# A minibinder at the strand edge of a viral endonuclease

## The starting interface

The starting design is a 77-residue minibinder that lays its first strand alongside a strand of its target, the crossover junction endodeoxyribonuclease of Sulfolobus islandicus rod-shaped virus 1. All structures and binding outcomes here are computed predictions, not experimental measurements.

Target sequence: MNIRQSGKYYEYKTLEILEKNGFKALRIPVSGTGKQALPDLIATKNNTIYPIEVKSTSKDVVTVRNFQIEKLFKFCEIFNFCECHPLVTVYYKKYKIVIVYELSQDVRTKEKIKFKYGINS

Starting design: GMSKLFIIDDEDFDSPEEMLDLIRDLIEQLRRAGVIDGPLRLLVILDDVDEEVKREVKRLLEEFPRLVEELERRRRQ

The two are predicted to dock like this:
Amino acid sequence: MNIRQSGKYYEYKTLEILEKNGFKALRIPVSGTGKQALPDLIATKNNTIYPIEVKSTSKDVVTVRNFQIEKLFKFCEIFNFCECHPLVTVYYKKYKIVIVYELSQDVRTKEKIKFKYGINS
Amino acid sequence: GMSKLFIIDDEDFDSPEEMLDLIRDLIEQLRRAGVIDGPLRLLVILDDVDEEVKREVKRLLEEFPRLVEELERRRRQ
């Protein structure tokens, strides 16, 4: 039996970290099979909604394709009554650090986005 | 540039000293950077550590934002 467990594990890990830090959060199971792509997680704090794409890596970099980013921005477009900020979270296994990247509109024009461990990207 | 939040959870480490070394390394990276390309924040989650470790983390967490503010001032000219 072949078990694919690493992605789901890090989604739950990220959820736990968020809840420890005053967020209310939930995981969206089976997010890629419907007519509309959904975030891996949704979190809220201080009248702000955070759609989140969760990644993990044993390397110092992860590459994310535009459609994974665009779905987060499209999710935010539903909300015109509160702040909505798309996030990518990367668990860097080598360093045992999560880095939360708050996305800006300029990434929407890129075909691929690289998220790197470190102070500057 | 993107805004970044670094999150370190003591639960992920075999010892508090391993975690402290990582935080210190991150601060050293910040010093060596000389310039930053966006807002940076650091969050450390402490679950079950002794008071000596809590005090050291608190000291390090006071240093990090001071360095970030200094680098932001340099960027503005």

Backbone hydrogen bonds join binder S3, L5 and I7 to target E102, V100 and V98. From this strand, K4 and F6 lie against target I99 and reach the target loop at G118 and I119, which the binder's first helix also meets. An acidic binder loop faces target K13 and K20, while the second strand rests on the same target helix around N21.

Each variant applies several swaps to the working design, the best binder found up to that point. Residues belong to the binder unless assigned to the target.

## The first strand and its flanking loops

For K4W, L5Y and I7Y, all in the first strand, predicted binding is far lower. The model cannot place this variant reliably, so there are no new contacts to compare. Tryptophan lacks the amine with which K4 can bond to target G118, I119 and S121, and the added rings may together crowd the strand pairing. The starting design stays.

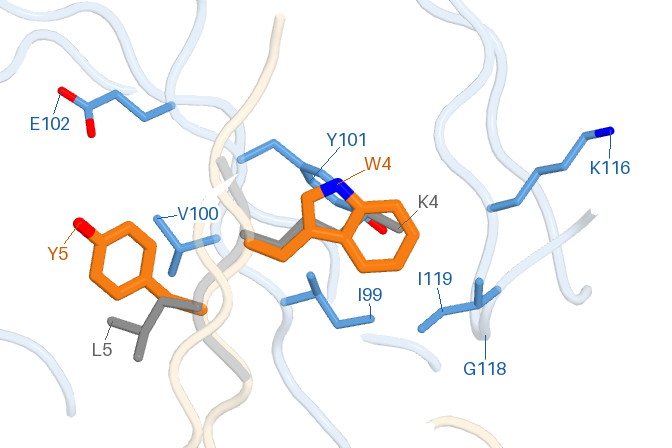
K4W and L5Y, with old side chains in gray, new ones in orange, and target residues including I99, V100 and Y101 in blue. Throughout, dashed lines are the polar contacts of just the one model drawn; the text counts only contacts that most of the models share.

Per the model, the loop swaps S3N, D12L and F13Y, with L30I in the first helix, probably impair recognition severely. N3 adds a hydrogen bond to target E102, Y13 adds one to the backbone of target K96, and I30 still meets target I119. However, L12 gives up the aspartate's salt bridge to target K13 and hydrogen bond to target Y91, and K4 and F6 lose contacts with the target loop. These changes do not clearly explain so large a drop, and the variant is discarded.

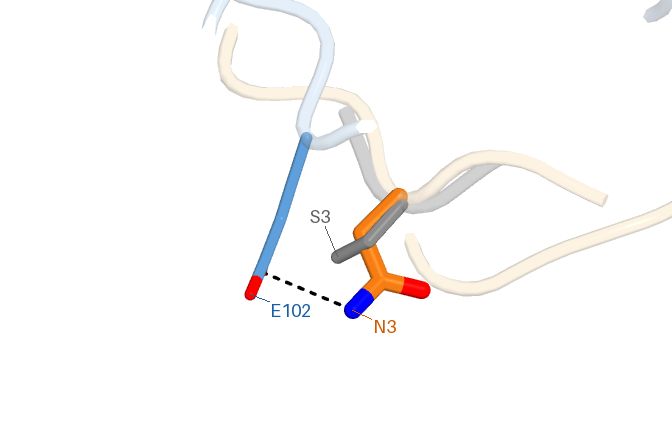
S3N beside target E102.

If the binder takes S3N and D12L together with I7L and V35T, its complex is expected to form slightly more readily. N3 again bonds to target E102, and L12 now settles against target K13, Y91 and K96. L7 keeps the isoleucine's contacts and adds packing against target V98, while T35 preserves a backbone bond to target N120. Closer nonpolar packing may offset the lost salt bridge. This becomes the working design.

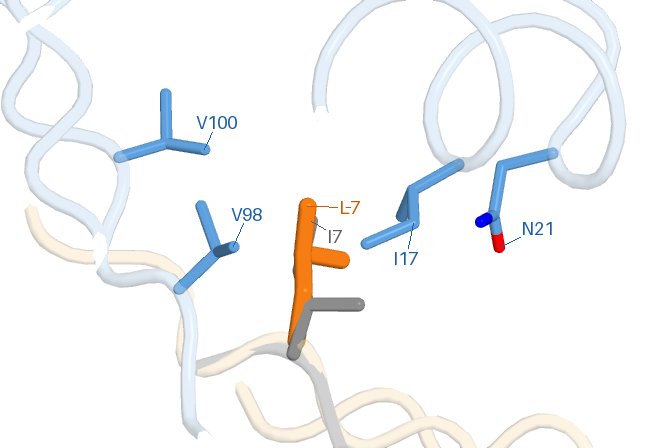
I7L among target I17, N21, V98 and V100.

## The second strand and neighbouring contacts

The variant carrying F13Y, L40V and L43A is classed by the prediction as affinity-enhancing. Y13 lies against target K96, as phenylalanine does, but its hydroxyl allows hydrogen bonding, here to the backbone of target Y95 and K96. The shortened second-strand residues V40 and A43 largely withdraw from target I119 and N21, respectively, and F64 in the second helix now meets target I119. The tyrosine is a plausible contributor, though its effect is not isolated. All three swaps are carried forward.

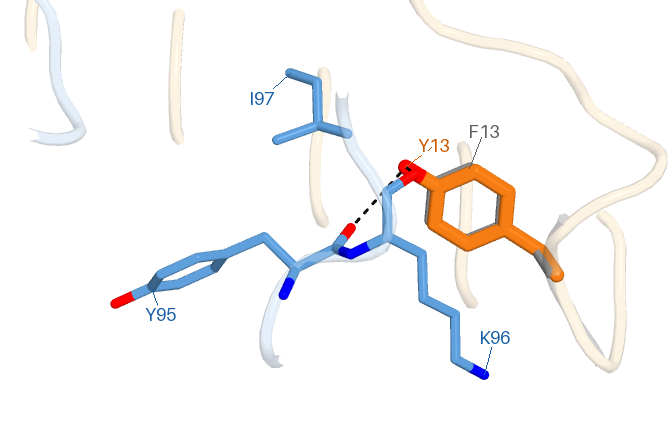
F13Y beside target Y95, K96 and I97.

The predicted effect of L30I, I45T and V57A is about neutral. I30 retains contact with target I119, T45 only grazes target K20 and N21 where isoleucine packs, and position 57 makes no lasting contact either way. The working design is unchanged. This variant contains all of S3N, D12L, F13Y and L30I, so their earlier cost appears to depend on the surrounding sequence.

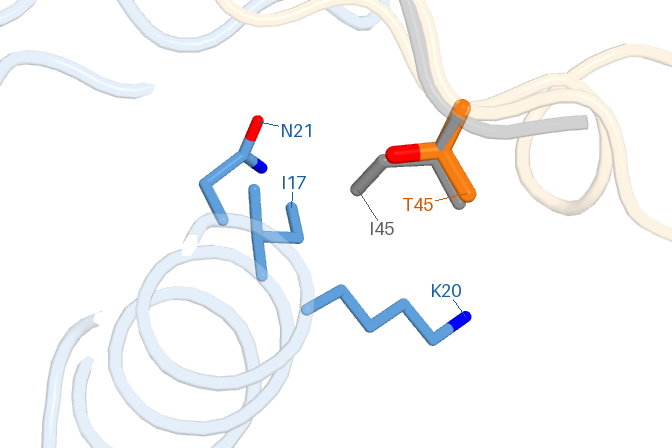
I45T facing target I17, K20 and N21.

## The paired strand and the rim of the interface

Consider L5Q, F6T, A43L and D47Y. Relative to the working design, modelled affinity is greatly lowered, and no dependable complex emerges. The first two swaps put polar groups where L5 covers target V100 and F6 covers target I97, I99 and I119, whereas positions 43 and 47 have little contact to lose. Loss of nonpolar cover along the strand is a possible cause. None is kept.

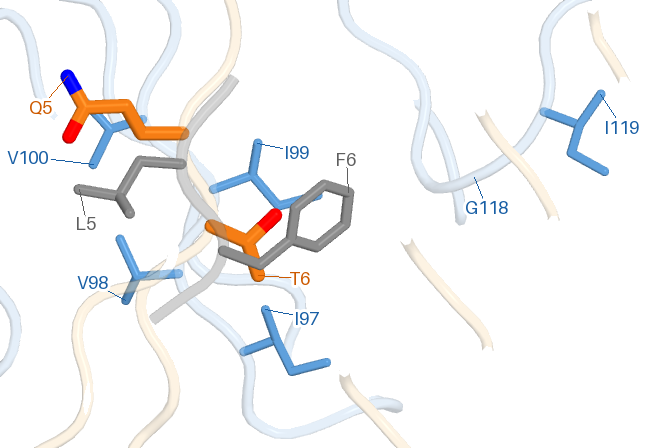
F6T and L5Q along target I97 to V100, with target G118 and I119.

For M2K and N3D near the amino terminus, with L22M and Q29W in the first helix, computed binding is lower. K2 and M22 preserve the earlier packing, and K2 adds a bond to the backbone of target K114. D3, however, puts a negative charge beside target E102, and W29 trades a hydrogen bond to the backbone of target I119 for broader contact with that loop. Repulsion and the lost bond may outweigh the gains, and the variant is set aside.

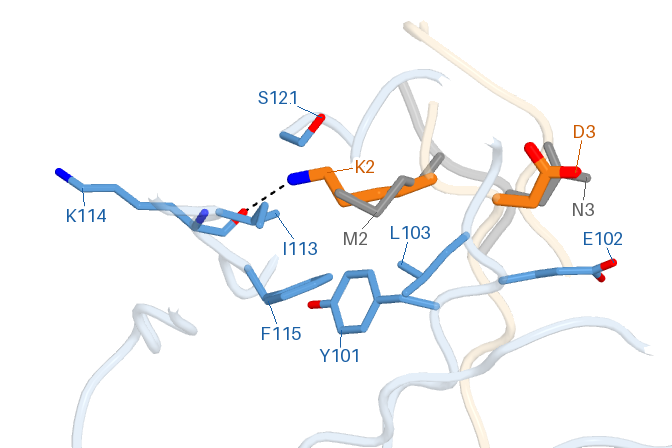
M2K and N3D near target E102, K114 and F115.

According to the model, P39K, I45T and D47K probably enhance recognition slightly. T45 keeps contact with target K20 but leaves target N21, and neither new loop lysine engages the target steadily. Elsewhere, L7 reaches target N21, N3 regains its side-chain bond to target E102, and E18 again lies against target K96. The swapped residues' own contacts do not explain the gain, which may be indirect. This variant becomes the working design.

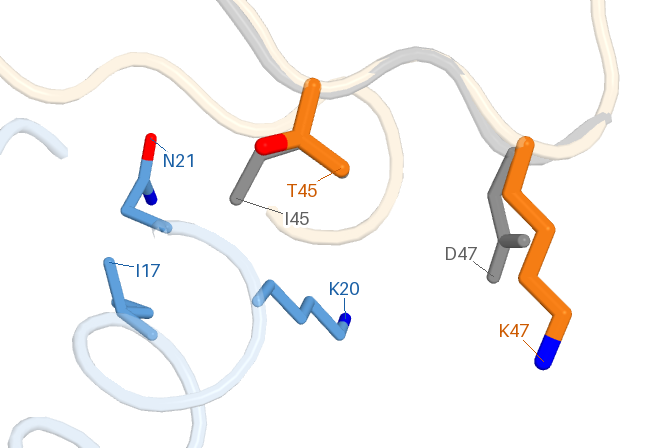
I45T and D47K near target I17, K20 and N21.

## Contacts with the target's strand and terminal loop

If the binder undergoes K4I, E18Y, Q29L and I36Q, its complex is predicted to form far less readily. I4 touches target Y101 and I119 but cannot reproduce the lysine's hydrogen bonds. Y18 loses the salt bridge to target K96, and L29 loses the bond to the backbone of target I119, although Q36 now rests against that residue. Packing seems a poor substitute for these polar links, and the swaps are dropped.

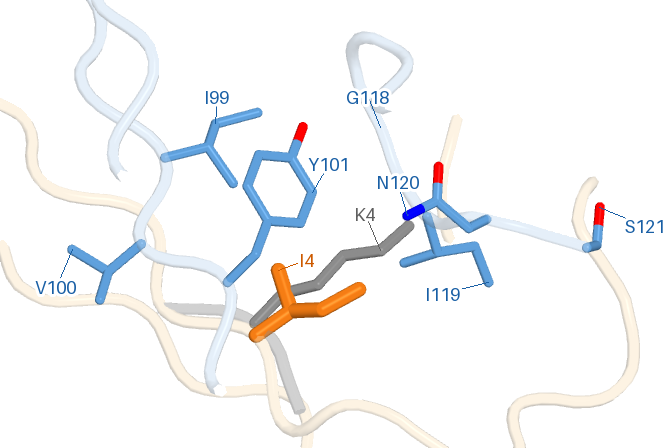
K4I beside target I99, Y101 and G118 to S121.

The combination of N3L, K4Y, L5D and Y13E is classed as strongly affinity-reducing by the model, which finds no trustworthy bound arrangement. The swaps remove the side chains that bond to target E102, the terminal loop and the backbone around target K96, and they introduce a charge at the position facing target V100. Any of these could contribute. The working design stands.

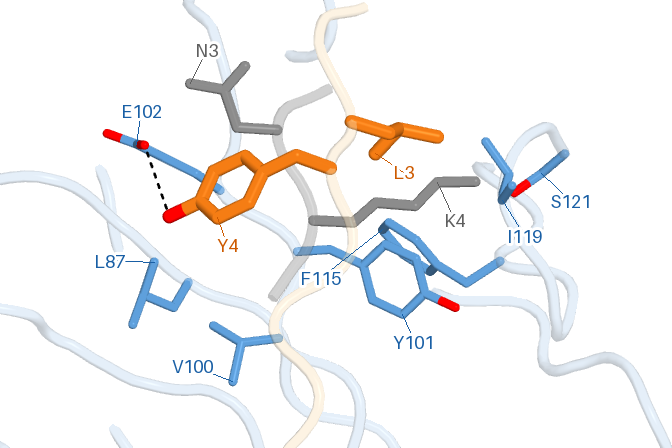
K4Y and N3L near target Y101, E102, F115 and I119.

The effect of F6T, I8V and F64W on computed binding is roughly neutral. T6 retains only target I99 from the phenylalanine's broad footprint, while V8 still meets target I97 and W64 still meets target I119. A ring at position 6 is therefore dispensable in this setting, perhaps because W64 and V40 cover target I119. The swaps are not adopted.

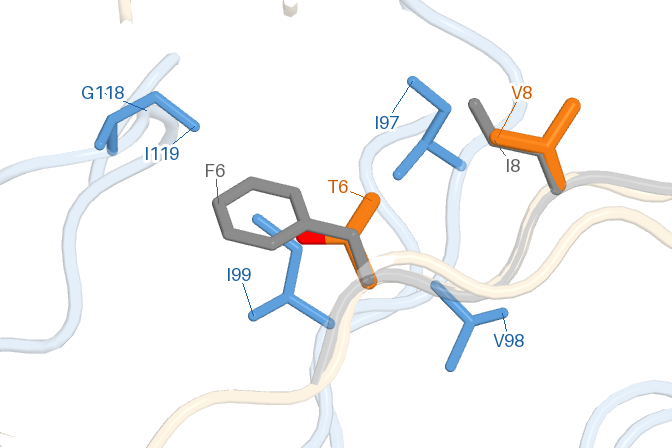
F6T and I8V beside target I97, I99 and I119.

Consider next L5I, Y13D, L30I and T35M. Predicted affinity falls far below that of the working design. I5, I30 and M35 keep their predecessors' contacts, but D13 scarcely reaches target Y95 and K96, and E18 also loses its salt bridge to that lysine. This suggests that the loosened hold around target K96 is costly, although Y13D is not tested alone. The variant is rejected.

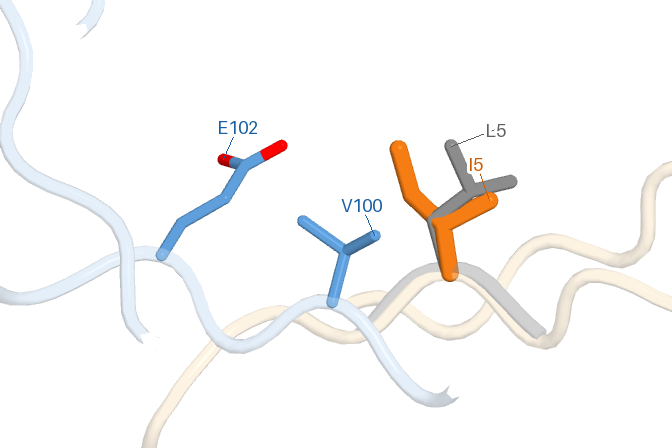
L5I next to target V100 and E102.

## The flanks of the strand pairing

For L7I, D37E and T45N, modelled binding is about steady. I7 keeps the backbone bond to target V98 but no longer packs against it, and E37 drifts from a marginal contact with target N120. N45 exchanges packing against target K20 for a hydrogen bond to target N21, and R41 gains a salt bridge to target E102. Gains and losses may cancel, and the working design is retained.

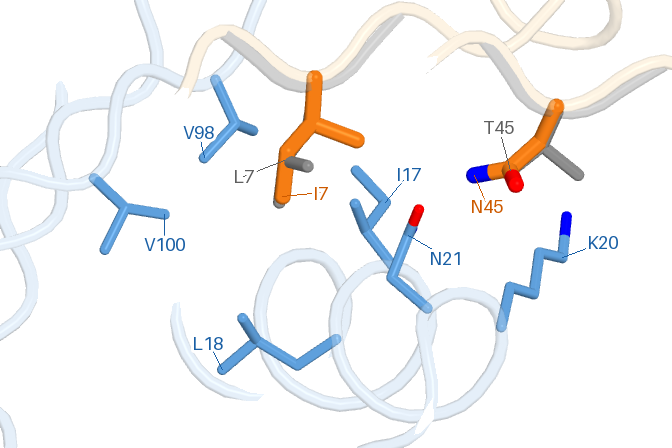
L7I and T45N among target I17, K20, N21 and V98.

Per the model, L30V, K39P and D50S probably leave recognition intact. Valine still reaches target I119, as leucine and isoleucine do, and loop positions 39 and 50 have no stable contact before or after. Position 30 thus appears to accept several aliphatic side chains. These swaps are not carried forward.

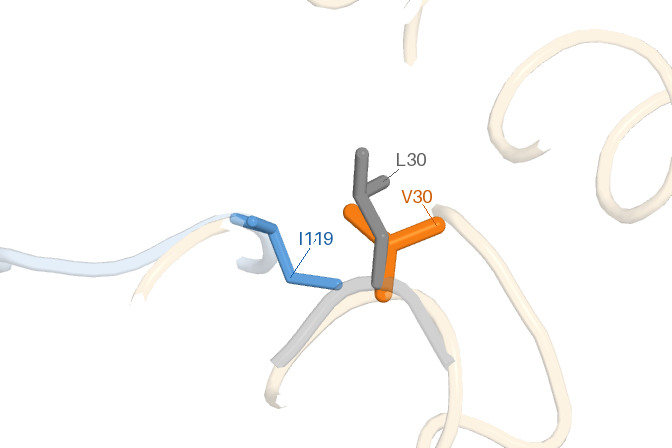
L30V against target I119.

If the binder takes N3R, L5Y, E18D and A43Y, the complex is expected to form less readily. R3 keeps only the backbone bond to target E102, while Y5 covers target V100 and bonds to target E102, so tyrosine here need not prevent strand pairing. Y43, like alanine, only brushes target N21. The shorter D18 loses its hold on target K96, which may contribute to the decline. The working design stays.

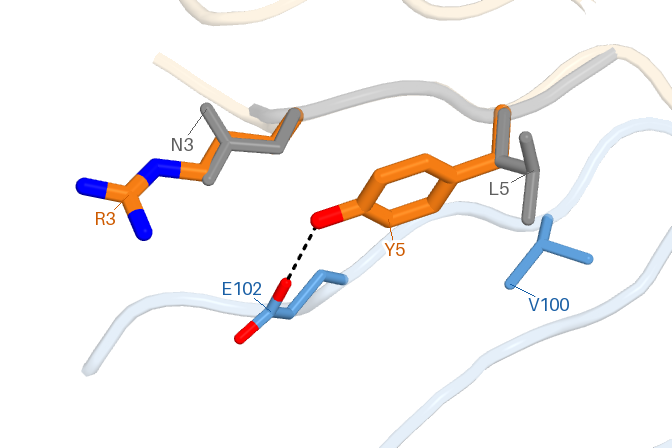
L5Y and N3R beside target V100 and E102.

## The interface as a whole

The best design carries S3N, I7L, D12L, F13Y, V35T, P39K, L40V, L43A, I45T and D47K. It is predicted to bind far better than the starting design, with a confidently modelled interface.

Final design: GMNKLFLIDDELYDSPEEMLDLIRDLIEQLRRAGTIDGKVRLAVTLKDVDEEVKREVKRLLEEFPRLVEELERRRRQ

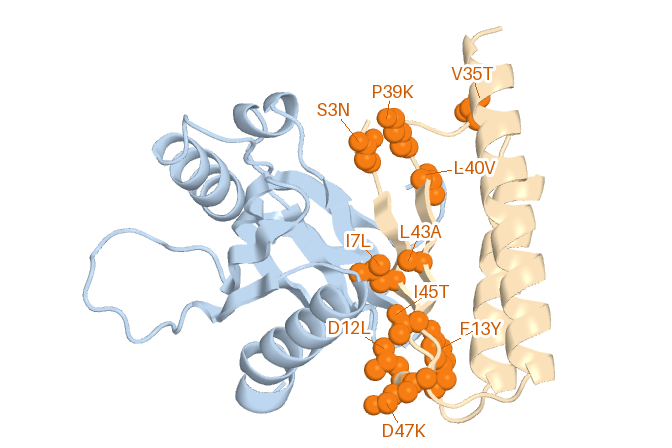
The final complex, with the target in pale blue, the binder in pale orange and side chains that differ from the start as orange spheres.

The predictions favor a binder strand paired with target V98 to E102, bearing lysine at position 4 to bond with the target's terminal loop, leucine at 5, and aliphatic residues at 7 and 8. Around target K96, they favor leucine at 12, tyrosine at 13 and a glutamate at 18 long enough to form a salt bridge. Target I119 is best met by glutamine at 29 for its backbone and by nonpolar residues at 30 and 64 for its side chain. Positions 40, 43 and 45 can be small.

Because the swaps come in groups, these assignments remain inferences. On that basis, the predictions argue against replacing K4 or L5, placing an acid at 3 or 13, shortening E18, or trading the polar links of K4, E18 and Q29 for hydrophobic bulk.